Interviewer: The target is a PPC domain-containing protein from Pseudomonadota: MPADPQDTPASDPLLPESGRTGRILYARVRPNEDLVHTIEKLCLQHGFSDAVVRGSLGSLSQCCLETHTGARIEVPGPAVEMLTLMGEVRSNGGALEARLSGTVADPQGRIFAGRFAAGRNPVCITFEITLEEWLADARAA

The starting minibinder is: GMTRKQIIRKGLEAVAEVSEAHYERKGPRRLSSADKQAMMAAIDKMVDAATEMAKNGASDEEIDEEIAEFKKELEEILQ

Designer: All structures and binding effects here are computed predictions, not measurements.

Interviewer: How does the binder variant L31R+M40L compare with the start, our first reference?

Designer: It is predicted to bind more weakly. In the reference, loop residue L31 rests on target T126 and makes a backbone hydrogen bond to target E128, while M40 on helix 2 covers target S59, A79 and E81. The variant cannot be placed reliably, and neither mutation can be blamed alone.

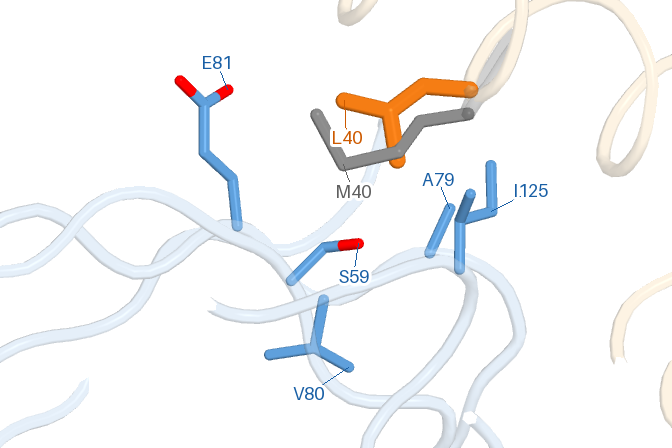
M40L near target S59, A79, V80, E81 and I125, with the old side chain gray, the new one orange and target residues blue. In every panel, a dashed line is a polar contact in that particular model; some don't hold up in repeat predictions, and the text doesn't count them.

Interviewer: Does I8Y bind more tightly than the reference?

Designer: No, predicted binding is far weaker. I8 on helix 1 lies against target P78. Tyrosine may be too bulky there, though its placement is uncertain.

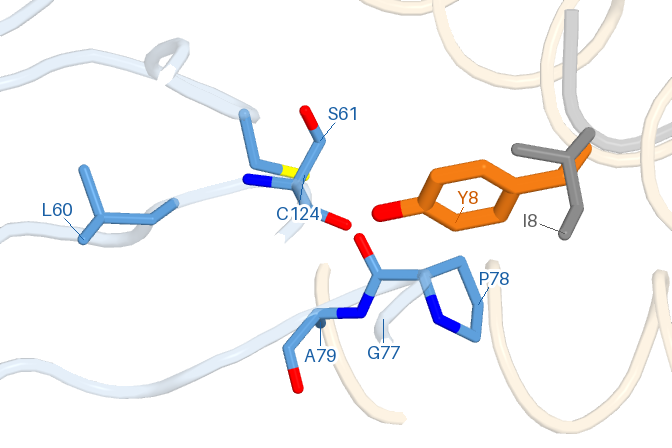
I8Y laid onto the earlier pose, near target L60, S61, G77, P78, A79 and C124.

Interviewer: Can I order V47I without worrying about losing binding?

Designer: No, binding is expected to drop. V47 on helix 2 also meets target P78. An extra carbon might crowd the proline, but there is no dependable pose to confirm that.

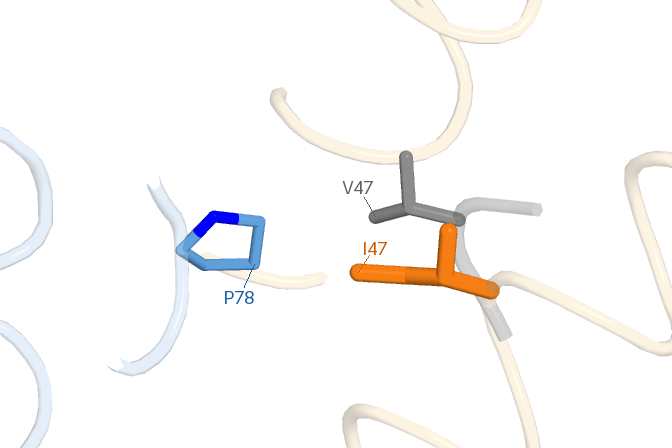
V47I beside target P78.

Interviewer: Should I prioritize Y23W?

Designer: No particular reason; predicted binding is about unchanged. On helix 1, tryptophan keeps tyrosine's packing against target R28 but loses its hydrogen bond to target E128. That suggests the ring matters more than the hydroxyl. Y23 stays.

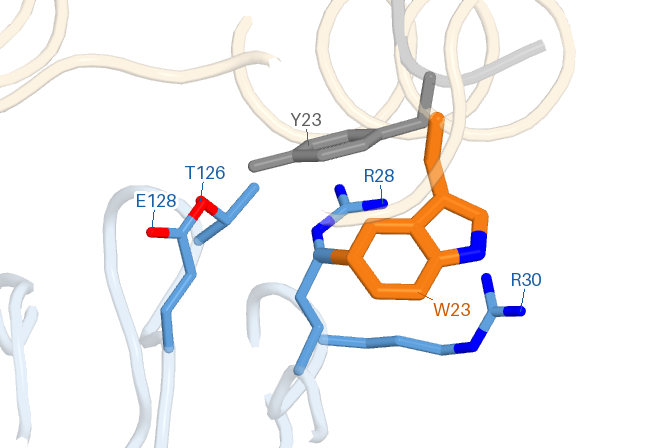
Y23W near target R28, R30, T126 and E128.

Interviewer: How does R30A in the binder's loop compare?

Designer: It binds more tightly in the prediction and becomes the reference. The arginine leans on target Y26 and E128, whereas alanine makes no lasting contact. Binder R29 now meets target Y26, and binder R4 hydrogen-bonds to the backbone of target G77, though other contacts disappear. Any benefit seems indirect.

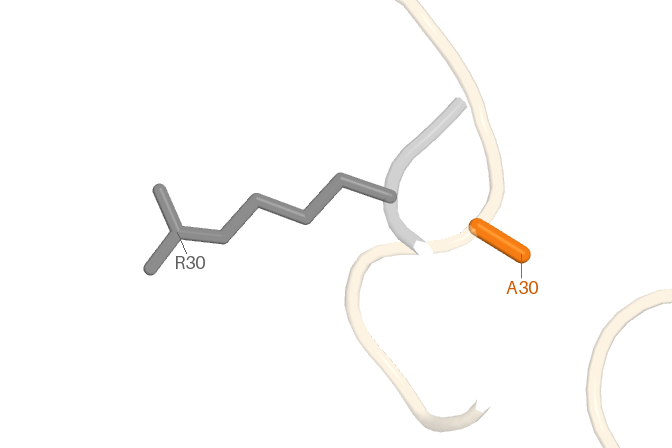
R30A, with the old binder laid onto the new pose and no target residue close enough to draw.

Interviewer: Does A16D bind more tightly than that reference?

Designer: Yes, it is predicted to, and it carries forward. Alanine on helix 1 touches target P31. Aspartate keeps that contact and adds a salt bridge to target R30. This charge pairing plausibly explains the gain, even though binder E20 loses its bridge to target R28.

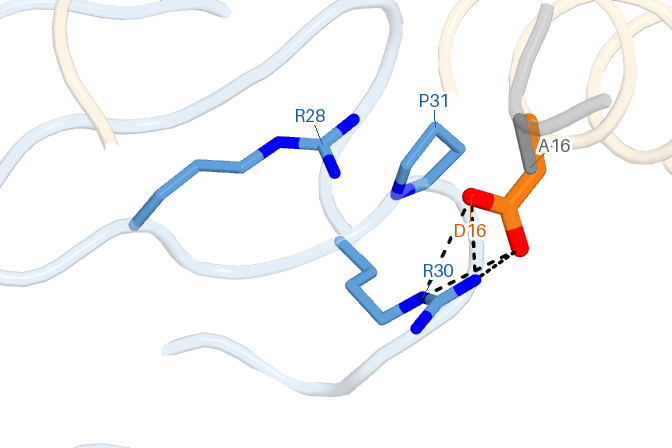
A16D near target R28, R30 and P31.

Interviewer: Can I safely order the reversal, A30R?

Designer: Yes, modelled binding holds steady. Arginine regains target Y26 and E128, with a hydrogen bond and a salt bridge respectively, while binder P28 loses some packing. The contacts don't explain why alanine's earlier advantage vanishes. The reference keeps A30.

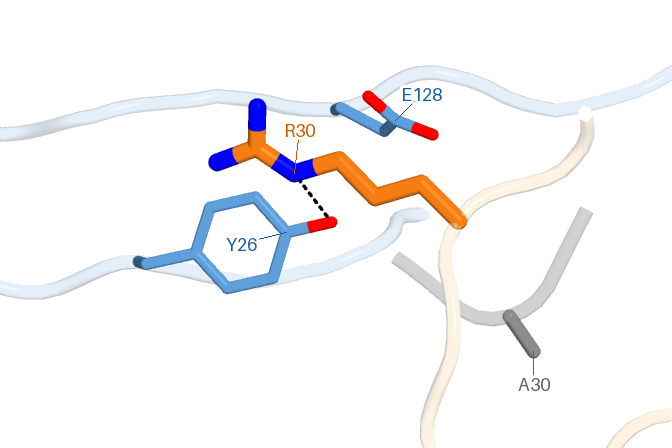
A30R near target Y26 and E128.

Interviewer: Does M40A deserve priority?

Designer: Not especially; computed binding is about the same, so M40 stays. Methionine lies against target S59, A79 and I125, while alanine only grazes the last two. The long side chain appears dispensable in this reference.

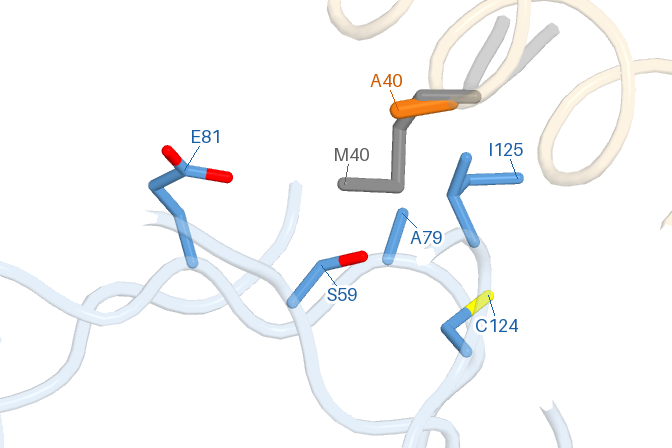
M40A near target S59, A79, E81, C124 and I125.

Interviewer: How does D44I bind?

Designer: More tightly, by prediction, making it the new reference. Both side chains sit against target A79 from helix 2, and no new contact appears. Isoleucine probably suits that nonpolar spot better, since partly burying aspartate's charge costs favorable interactions with water.

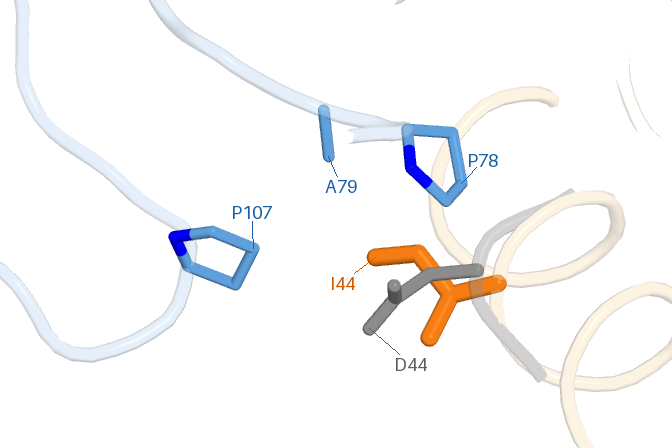
D44I near target P78, A79 and P107.

Interviewer: Does P28Y+V47F tighten binding?

Designer: No, it is predicted to be far weaker. Loop residue P28 nestles against target Y26, A27 and R28, and tyrosine holds none of them. F47 still reaches target P78, as valine does. Lost loop packing or added bulk could be responsible, but this round cannot separate them.

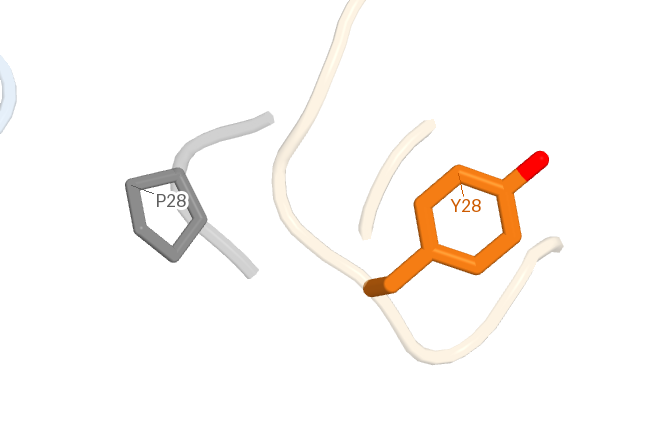
P28Y, with the old binder laid onto the new pose and no target residue near enough to show.

Interviewer: Can I order V15L+R29V without losing binding?

Designer: No, expect a large drop. On helix 1, leucine keeps V15's partners, target P31 and I125. In the loop, valine gives up R29's contact with target Y26, and neighboring binder P28 loses packing too. The loop may be the cause, although leucine could also fit poorly.

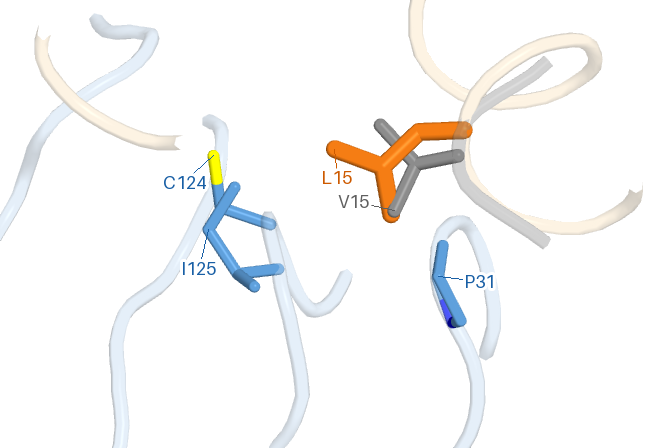
V15L near target P31, C124 and I125.

Interviewer: Should I prioritize E13D+D16L?

Designer: No, predicted binding falls. Binder E13 only brushes target N32, whereas D13 hydrogen-bonds to it. L16 rests against target R30 and P31 but cannot make aspartate's salt bridge. Losing that charge pair may outweigh the new bond, though neither mutation is isolated.

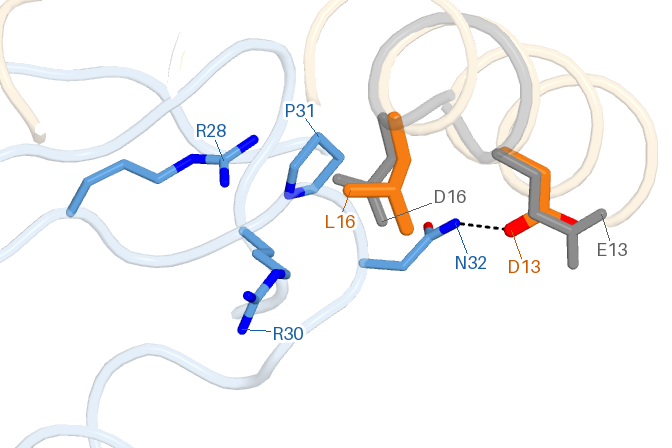
E13D+D16L near target R28, R30, P31 and N32.

Interviewer: How does Y23D compare with the reference?

Designer: It is modelled to bind far more weakly. Here tyrosine lies along target R28 and hydrogen-bonds to target T126. Aspartate trades those for a salt bridge with that arginine. Apparently an opposite charge cannot replace a broad ring against the arginine's flat end and long stem.

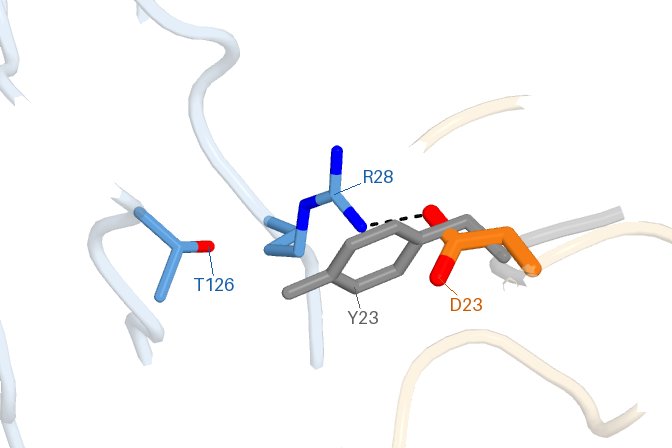
Y23D near target R28 and T126.

Interviewer: Is M40W a tighter binder?

Designer: No, computed binding is weaker. Methionine now contacts target A79, C124 and I125, while tryptophan meets target A79 and E81. Since alanine is tolerated in an earlier reference, awkward bulk seems a likelier cause than the lost contacts.

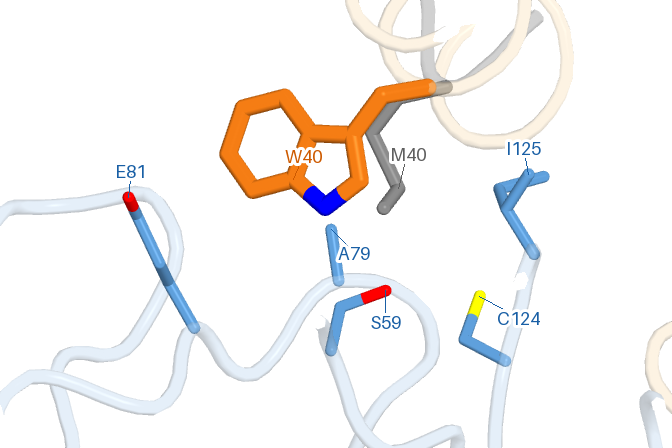
M40W near target S59, A79, E81, C124 and I125.

Interviewer: Is I8T safe to order?

Designer: Yes, binding is expected to hold, though I8 stays. Threonine gives up the packing on target P78 and just skims target S61. Taken with I8Y, this suggests the position accepts a smaller side chain more readily than a larger one.

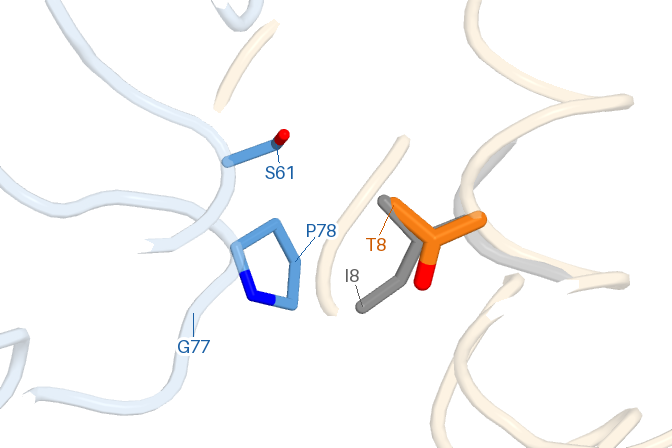
I8T near target S61, G77 and P78.

Interviewer: Should D16L+M40V be high on my list?

Designer: No, modelled binding falls. Leucine again forfeits the salt bridge to target R30, and valine replaces methionine's packing with faint contacts to target S59, A79 and I125. Both D16L variants fare worse, which points toward the aspartate without proving it.

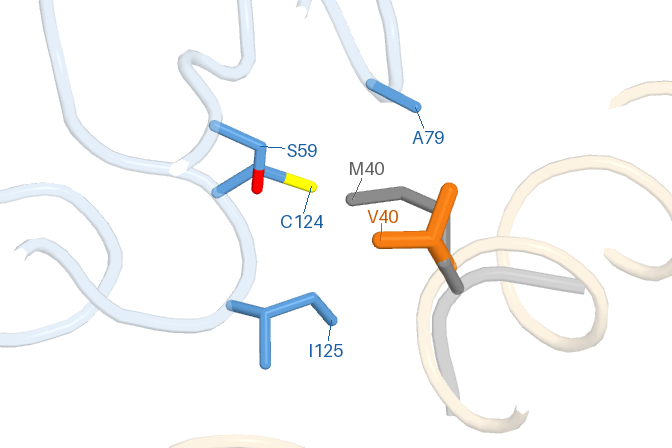
M40V near target S59, A79, C124 and I125.

Interviewer: How does Y23N fare?

Designer: It is predicted to bind more weakly. Asparagine hardly reaches target R28 and lacks tyrosine's hydrogen bond to target T126. Among these replacements only tryptophan holds level, supporting a preference for an aromatic ring.

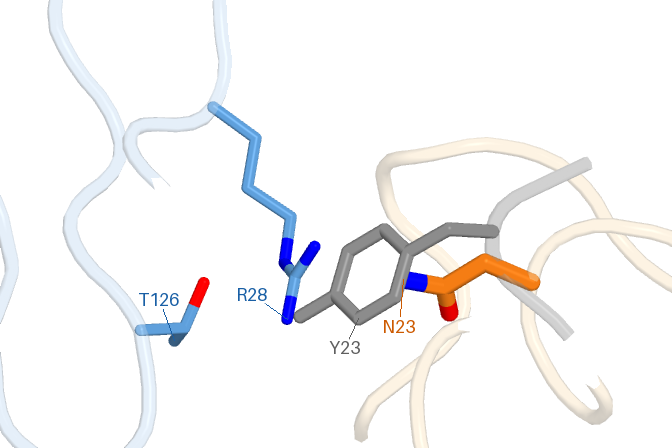
Y23N near target R28 and T126.

Interviewer: Does P28V+I43L bind more tightly?

Designer: Yes, in the prediction, and both mutations enter the reference. On helix 2, I43 only grazes target P78, C124 and I125, whereas leucine settles onto that proline, which binder V47 stops touching. V28 loses P28's contacts, but binder R29 gains a backbone hydrogen bond to target R28. Leucine's different branching, a freer loop or both could help.

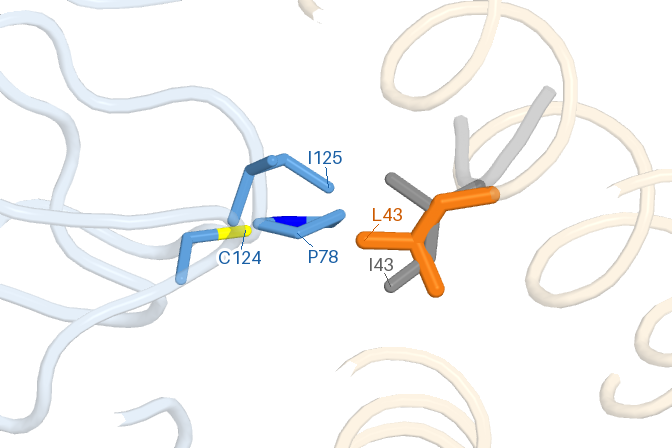
I43L near target P78, C124 and I125.

Interviewer: Can I order L12H without risking binding?

Designer: No, predicted binding drops sharply. Leucine on helix 1 sits against target N32 and C124, while histidine meets target P31 and C124. Binder R4 and R9 lose their hydrogen bonds, and binder L43 leaves target P78. A rigid, polar ring probably fits badly here.

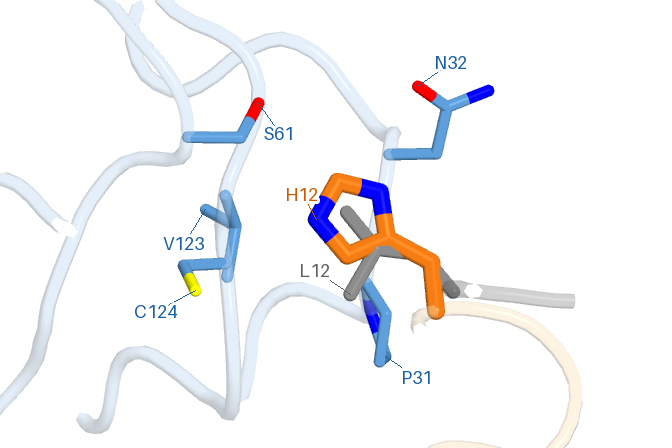
L12H near target P31, N32, S61, V123 and C124.

Interviewer: Which design ranks best overall?

Designer: A16D+P28V+R30A+I43L+D44I, with a confidently modelled interface and far better predicted binding than the start: GMTRKQIIRKGLEAVDEVSEAHYERKGVRALSSADKQAMMAALIKMVDAATEMAKNGASDEEIDEEIAEFKKELEEILQ

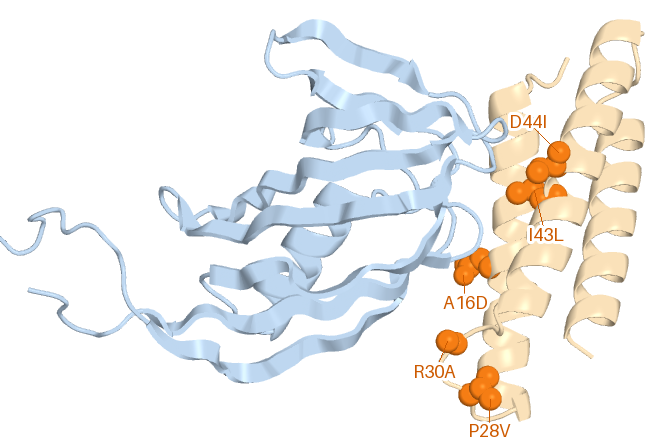
The whole final complex, with the target pale blue, the binder pale orange and side chains that differ from the start as orange spheres.

Interviewer: What does this target want from a binder?

Designer: The predictions favor moderately sized nonpolar side chains on both helices. Binder L12, V15, M39 and M40 cover the patch around target P31, C124 and I125, while binder L43 and I44 meet target P78 and A79. They also favor aspartate at binder position 16, paired with target R30, and an aromatic ring at 23 against target R28. The best design retains binder R29 on target Y26 and binder K36's salt bridge to target E128, though neither is tested alone.

They disfavor large rings at binder positions 8 and 40, where smaller residues can be tolerated, along with extra bulk at 47, histidine at 12 and small polar residues at 23, even one that adds a salt bridge.